Biochemist: The target is a PIN domain-containing protein from a Flavobacteriales bacterium, possibly just one domain of it. The site is mostly helical, and the binder is a nanobody.

Target: MMRVLVDSDVVIAAMAGNEDQSASSTVVMNALSAGAFTGLTTPILLANIMYILGNKWRVSRKYQDRPRVARAMNSLLPMFTLLPVNMADFYASLASEFADLEDAVQHSAAVHAGNVDAILTCNVKDYRTASLP

Starting nanobody: EVQLVESGGGLVQPGGSLRLSCTASGMNFWFSIMGWYRQAPGNQRELAATINNAGRTDYADSVKGRFTISRDKNTVYLQMNSLKPEDTAVYYCHLENLLIGVEQDDYWGQGTQVTVSS

Here is the predicted structure of the unmutated complex.
């Protein structure tokens, strides 16, 4: 079964936001939910998703709607297998030619895992592996 | 327009069984929680069971072991076994849409009466 690292922007696009990108991202997320491929994520990508959801769902300017964020995360987490991110991935990111150092960390984690077939992202310019629009 | 259509309620003797169903229509619910709430006369509406798009379930203590929730895409089922008179209530289908950009994220059915009586 194909093993695919799904960038946080694909997840977020499918959940909301940009009408131009949300249809393609929704197709990816439906396929993932149906078990068409093995979805991979990292601790960094999950934290980014939580942060974005916490900013979108608030009970006040000061406080997140934490229960709603938790319900969404509990629905997302079972869809993924977690790839570890080590200090070596950060050093590799700093030595890389990637424009975005955070993306370089995810790429390093995928390479170091050794069994990642593709990386799906809305930002294809930053990756050398496979991507989707 | 989002609609939740319930069925399966009725009158049953104590110890009996009923199976409720609810189908959601009107949008893509790939990322959602569906469930059943119930309200007896004079009481607040309370959770009975939920199931998310990944199949994770949650049950009220009062129904755990007797009720089983299951889901097939946009249709949710509640198998109610070993029914007791205290299970008598109106059962409401509920959908929480976990998508970010929706105007309304919370939908309710019209309710179906379940009566457990001798």
């Amino acid at each position: 079964m194909m093993r695919v690292l799904v960038d946080s922007d694909v997840v977020i696009a499918a959940m909301a936001g940009n009408e131009d990108q949300s249809a393609s991202s929704t197709v990816v997320m439906n396929a993932l939910s149906a078990g068409a491929f093995t979805g991979l994520t990292t601790p960094i990508l999950l934290a980014n998703i939580m942060y974005i959801l916490g900013n979108k769902w608030r009970v006040s300017r000061k406080y997140q709607d934490r229960p709603r964020v938790a319900r969404a995360m509990n629905s997302l987490l079972p869809m993924f297998t977690l790839l570890p991110v080590n200090m070596a991935d950060f050093y590799a990111s700093l030595a890389s030619e990637f424009a975005d150092l955070e993306d370089a960390v995810q790429h390093s984690a995928a390479v170091h895992a050794g069994n990642v077939d593709a990386i799906l992202t809305c930002n294809v310019k930053d990756y050398r592996t496979a991507s989707l629009p | 327009e989002v609609q939740l259509v319930e069925s399966g309620g009725g009158l049953v003797q104590p110890g009996g069984s009923l199976r409720l169903s609810c189908t959601a229509s009107g949008m893509n619910f790939w990322f959602s929680i569906m469930g059943w709430y119930r309200q007896a006369p004079g009481n607040q509406r309370e959770l009975a069971a939920t199931i998310n798009n990944a199949g994770r379930t949650d049950y009220a203590d009062s129904v755990k072991g007797r009720f089983t929730i299951s889901r097939d895409k946009n249709t949710v089922y509640l198998q109610m076994n070993s029914l007791k008179p205290e299970d008598t209530a109106v059962y409401y289908c509920h959908l929480e849409n976990l998508l970010i950009g929706v105007e309304q994220d919370d939908y309710w059915g019209q309710g179906t009466q379940v009566t457990v009586s001798s």

How do they meet?

Structural biologist: All structures and binding effects here are computed, not measured. Numbering runs sequentially along each chain, with no antibody scheme. In CDR1, the binder's W30 and F31 cover a hydrophobic target patch including M15, M29 and L76. CDR2 lies against target S75 and P78. In CDR3, I100 makes a backbone hydrogen bond with target M15, while E96 and D105 form salt bridges with target R71 and R68, respectively.

Biochemist: What happens in the first round, with F31A, R56G and D105E?

Structural biologist: The modelled interface improves, making this the current lead. Binder F31 covers target M15, A72, S75 and L76, whereas alanine only grazes S75. G56 gives up target P78, and E105 preserves the salt bridge to R68. Binder W30 trades target N30 for L76, and binder N52 loses its hydrogen bond to S75. These are mostly losses, so the contacts don't explain the gain.

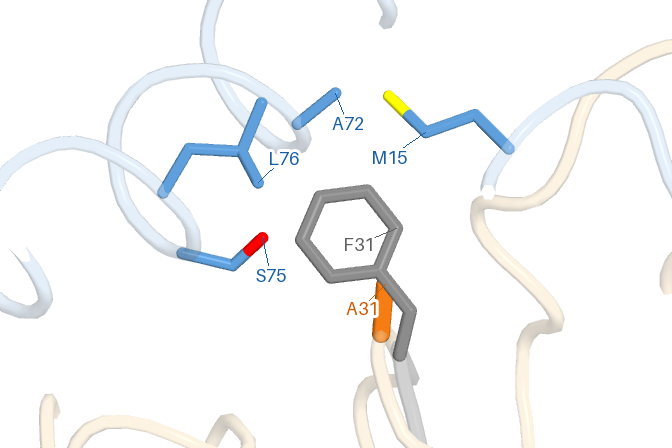
F31A beside target M15, A72, S75 and L76, with the old side chain gray, the new one orange and target residues blue. Dashes in these pictures mark polar contacts in a single prediction; only those that persist from model to model count as bonds in the text.

Biochemist: What about A54V, G101E and E105F on that lead?

Structural biologist: Predicted affinity is about the same, so the lead stays. V54 reaches target S75 as well as P78, and E101 gains a backbone hydrogen bond with target A16. F105 still touches target R68 but cannot form a salt bridge, while binder E96 picks one up with that arginine. Gains and losses may cancel.

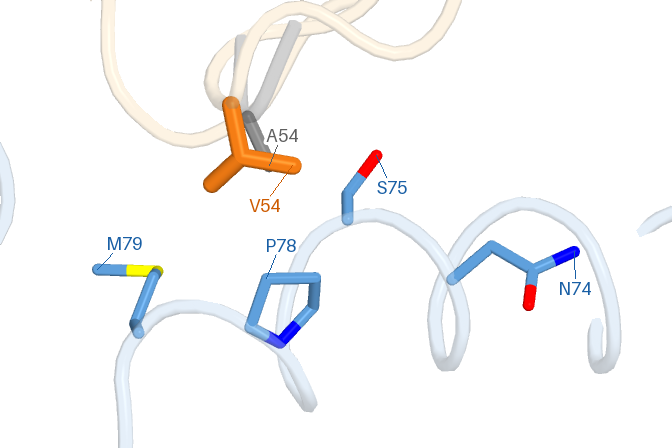
A54V with target N74, S75, P78 and M79.

Biochemist: And W30M with L98F?

Structural biologist: The modelled interface deteriorates sharply, and neither swap is kept. In the lead, W30 spreads across target A14, M15, M29, L76 and M79, and L98 rests on target R71 and A72. The variant has no reliable placement, so its contacts are unknown. With F31 already gone, removing the tryptophan may leave the hydrophobic patch poorly covered.

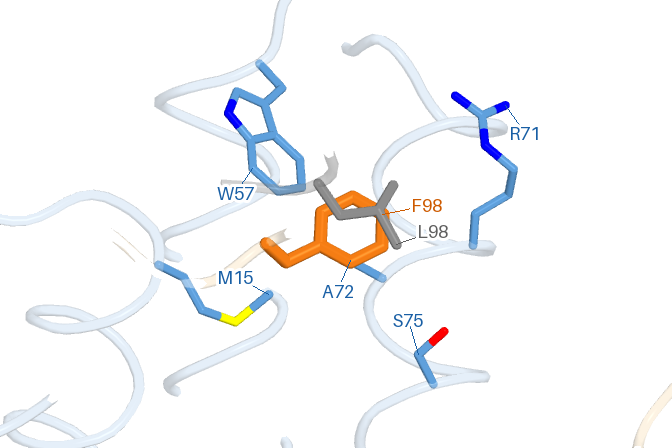
L98F with target M15, W57, R71, A72 and S75.

Biochemist: How do N52H and L99I fare?

Structural biologist: Predicted affinity is much lower, and the lead stands. Its N52 lies on target S75 and its L99 on target M15. A bulkier ring or a branch nearer the backbone could fit poorly, but the variant cannot be positioned with confidence, and neither swap can be singled out.

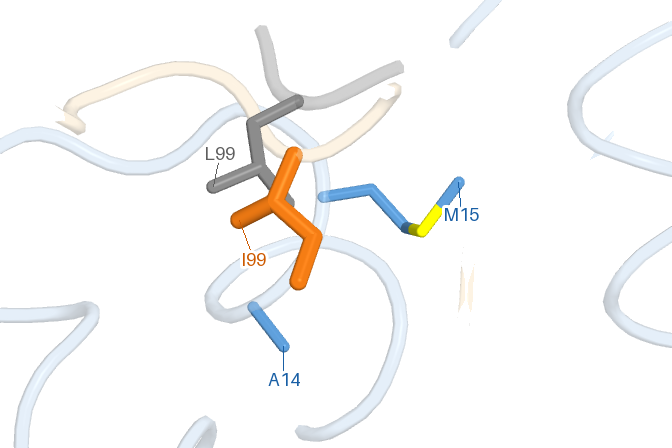
L99I beside target A14 and M15.

Biochemist: What comes of N28Y, N52D and G101R?

Structural biologist: The modelled interface deteriorates severely, so all are dropped. In the lead, N28 only brushes target T26 and N30, G101 brushes target A16, and N52 meets target S75. No trustworthy arrangement emerges for the variant. This round and the previous one both replace binder N52, which suggests it matters without proving it.

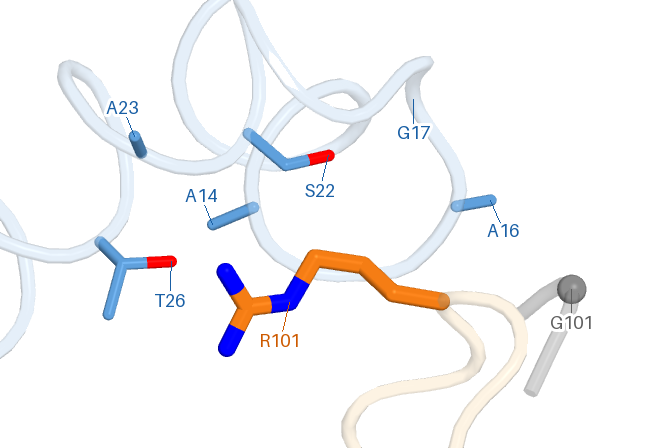
G101R with target A14, A16, G17 and T26.

Biochemist: Next come W30M, A31F, N97T and G101Y. What is the result?

Structural biologist: Predicted affinity is higher, and this becomes the current lead. Of the tryptophan's contacts, M30 keeps only target M29, but F31 now covers target A14, M15, M29 and L76, apparently taking over the aromatic role. T97 hydrogen-bonds through its backbone to target R68, which the asparagine hardly reaches. Y101 gains a backbone hydrogen bond with target A16 and a hydrogen bond to K56.

Elsewhere, binder E96 adds a salt bridge to target R68, binder N53 loses its bond to the S75 backbone, and binder I100 leaves target W57. The credit belongs to the swaps as a group.

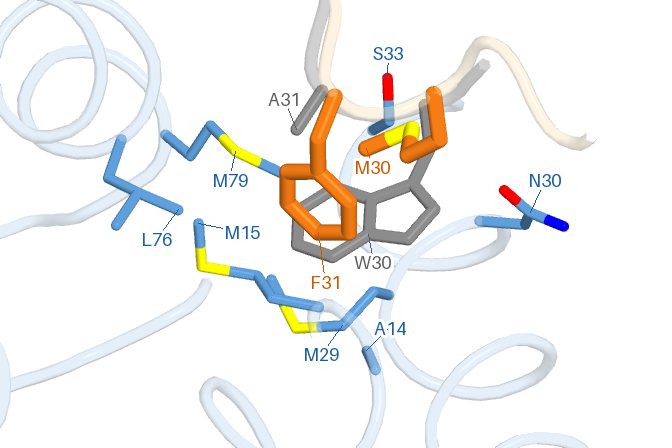
W30M and A31F with target A14, M15, M29, L76 and M79.

Biochemist: What do I100L and Y101W do?

Structural biologist: They lower predicted affinity and are not carried forward. L100 retains the backbone bond with target M15 but trades target L53 for W57. W101 rests against target A16 and K56 without the tyrosine's hydrogen bonds to them. The larger ring may not repay those lost polar contacts, though the altered packing at 100 could also contribute.

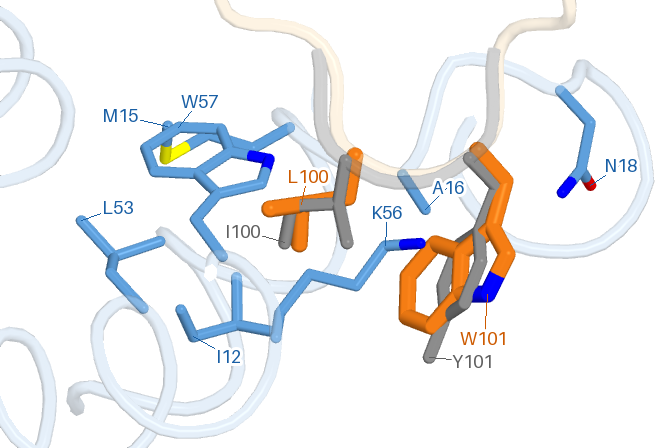
I100L and Y101W with target M15, A16, L53, K56 and W57.

Biochemist: And F31M, A54Q, I100M and E105I together?

Structural biologist: The modelled interface deteriorates greatly, leaving the lead in place. M31 shifts from target A14 and M29 toward A72 and S75. M100 loses target L53 while reaching A16 and W57, and I105 forfeits the salt bridge to target R68. Binder Y101 also loses its bond to target K56. Q54 adds a hydrogen bond to target S33 and contact with M79, apparently too little to compensate.

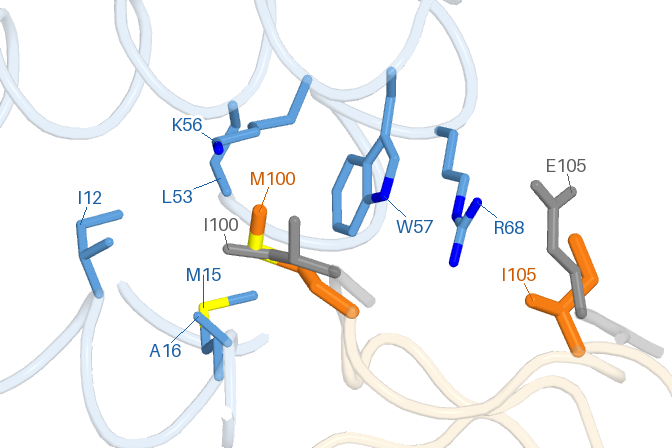
I100M and E105I with target M15, L53, K56, W57 and R68.

Biochemist: How about L98F with E105Q?

Structural biologist: The modelled interface improves, and the pair joins the current lead. Where L98 touches only target A72, F98 reaches W57, R68, R71 and A72, surroundings that plausibly suit a ring, since aromatics pack well against tryptophan and arginine. Q105 stays against target R68 without a salt bridge, and binder D106 forms one instead. Binder N53 regains its bond to the target S75 backbone, while T97 loses its bond to R68.

The lead now holds both W30M and L98F, so their poor showing in round three seems to depend on context, perhaps the missing F31.

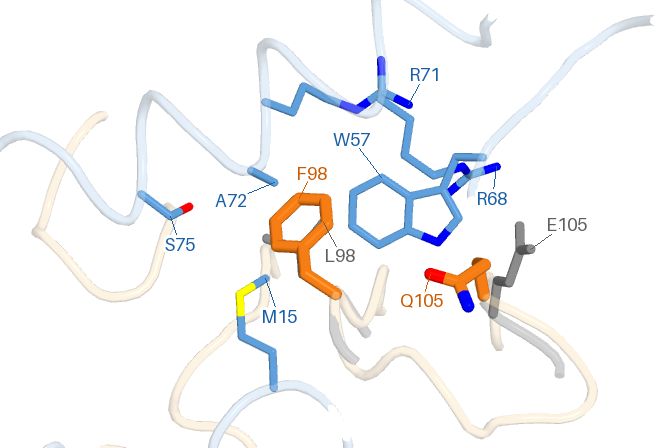
L98F and E105Q with target W57, R68, R71 and A72.

Biochemist: What follows from Q105P and D106N?

Structural biologist: Predicted affinity holds roughly level, and the lead is unchanged. Proline touches target R68 as glutamine does, but N106 loses the salt bridge and has no lasting contact. Binder E96 also packs less against target R71. The charge at 106 looks dispensable, possibly because E96 still pairs with R68.

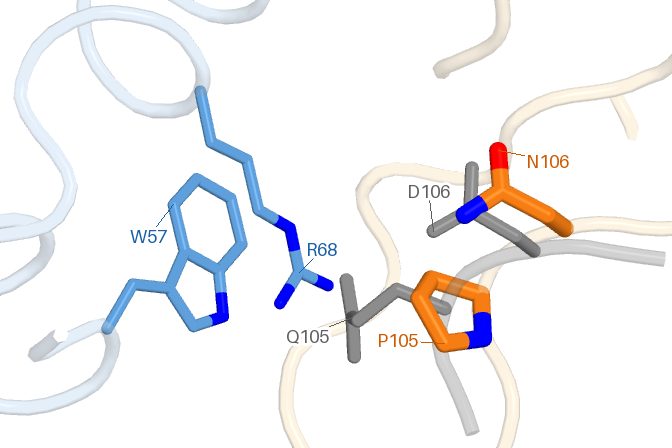
Q105P and D106N beside target W57 and R68.

Biochemist: And I33V, F98L and L99G?

Structural biologist: Predicted affinity is lower, so the lead remains. Every side chain shrinks: V33 nearly loses target R71, L98 keeps target R71 and A72 but leaves W57 and R68, and G99 scarcely reaches target M15. Binder I100 adds contact with target A16 and W57, and Q105 hydrogen-bonds to R68, but the lost packing probably outweighs that.

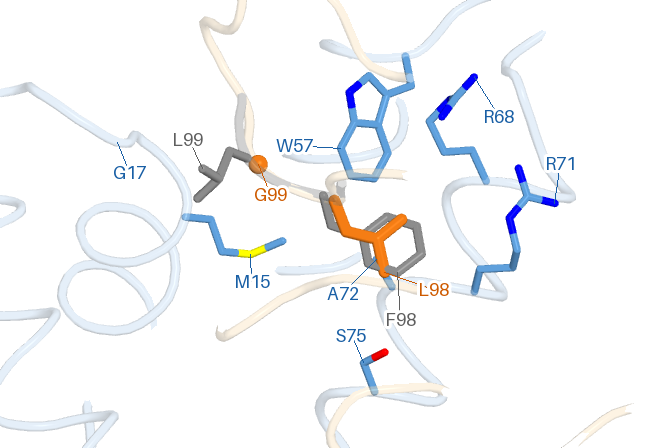
F98L and L99G with target M15, W57, R68, R71 and A72.

Biochemist: What happens with S32R, A54V, E96K and Q105V?

Structural biologist: The modelled interface deteriorates drastically, and the set is discarded. In the lead, S32 skims target S75, A54 meets P78, Q105 meets R68, and E96 pairs with both R68 and R71. The variant finds no convincing placement. Charge repulsion is a likely cause, since E96K puts a positive group by those arginines, although S32R adds bulk and positive charge too.

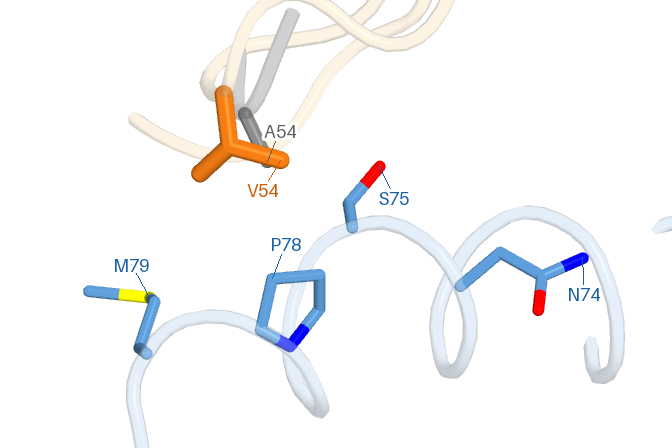
A54V with target S75, P78 and M79, the variant laid onto the earlier design's pose.

Biochemist: How do E96P and F98Y compare with the lead?

Structural biologist: Predicted affinity is far lower, and neither is retained. Proline removes the acid facing target R68 and R71 and constrains the backbone. Tyrosine adds a hydroxyl where binder F98 sits among target W57, A72 and those arginines. Either could be disruptive, but the modelled complex is too uncertain to show new contacts.

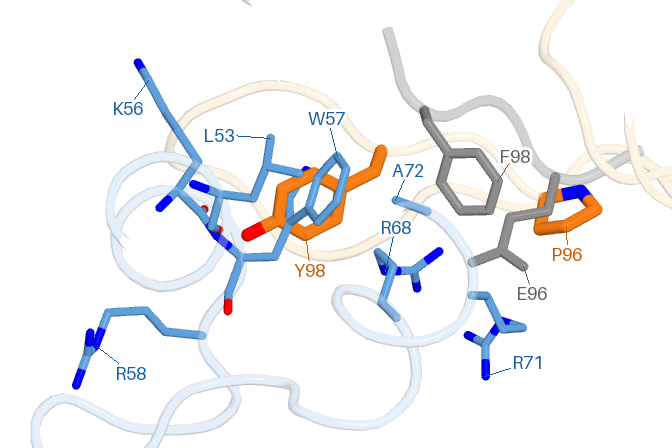
F98Y and E96P with target W57, R68, R71 and A72, the variant laid onto the earlier design's pose.

Biochemist: What about I33L, A54S, F98P and L99M?

Structural biologist: The modelled interface deteriorates steeply, so the lead stays. P98 touches target M15 and W57 but abandons R68, R71 and A72. L33 keeps target R71, and M99 keeps target M15 while adding G17. S54 gains a hydrogen bond to the target S75 backbone as binder N53 loses its own, and binder F31 adds target M79. Replacing the aromatic ring with proline is the likeliest cause, though it isn't isolated.

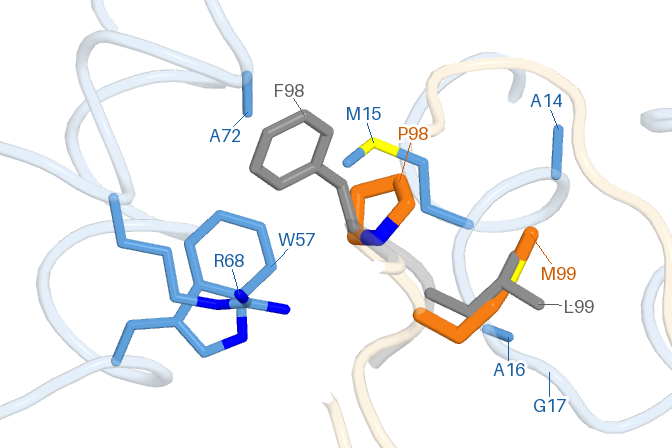
F98P and L99M with target M15, G17, W57, R68 and A72.

Biochemist: And I33V, A54V and Q105P?

Structural biologist: Predicted affinity is essentially unchanged, and the swaps are not adopted. V33 lets go of target R71, V54 adds target S75 to P78, and P105 only grazes target R68. Binder D106 loses its salt bridge to R68 as T97 regains its backbone bond there. Tolerance of I33V here suggests that the decline in round eleven comes from positions 98 and 99.

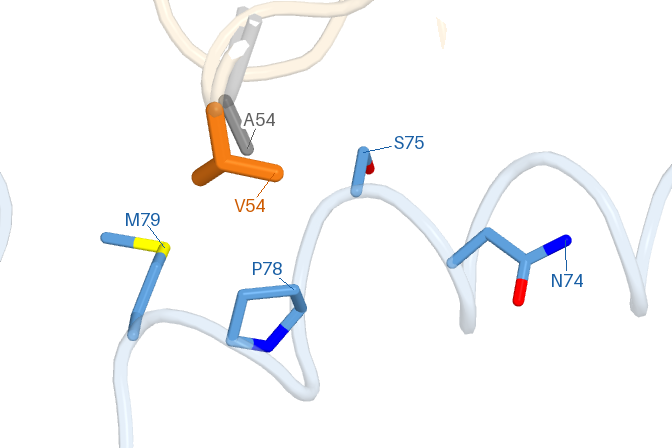
A54V beside target N74, S75, P78 and M79.

Biochemist: Which design comes out best overall?

Structural biologist: The lead from round nine. Its predicted affinity is far higher than the starting nanobody's, with moderate confidence in the modelled interface. It carries W30M, R56G, N97T, L98F, G101Y and D105Q, with F31 restored.

Its sequence: EVQLVESGGGLVQPGGSLRLSCTASGMNFMFSIMGWYRQAPGNQRELAATINNAGGTDYADSVKGRFTISRDKNTVYLQMNSLKPEDTAVYYCHLETFLIYVEQQDYWGQGTQVTVSS

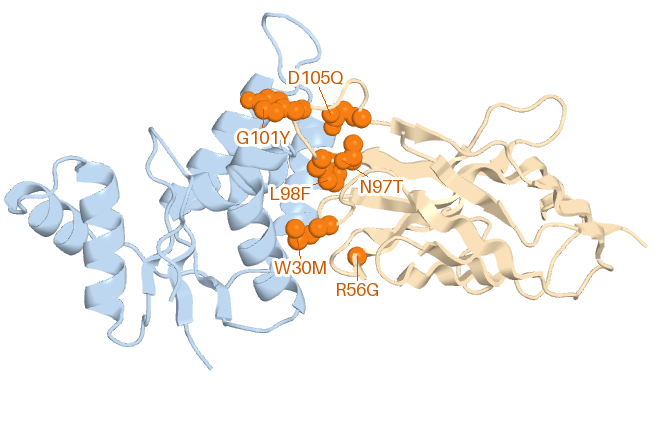
The whole final complex, with the target pale blue, the binder pale orange and side chains that differ from the start as orange spheres.

Biochemist: So what does this target want from a binder?

Structural biologist: The predictions favor a CDR1 aromatic, here F31 beside M30, over target M15, M29 and L76. In CDR3, they favor an acid at 96 facing target R68 and R71, phenylalanine at 98 among those arginines and W57, and leucine at 99 on M15. Binder I100 reaches target L53 and, with Y101, pairs with the target backbone at M15 and A16. In CDR2, asparagines at 52 and 53 appear worth keeping near target S75.

Binder positions 33, 54, 105 and 106 look more forgiving. Because the swaps come in groups, individual roles remain inferences, but the predictions argue against stripping the aromatics from both 30 and 31, removing or reversing the charge at 96, putting proline at 96 or 98, and shrinking 98 and 99 together.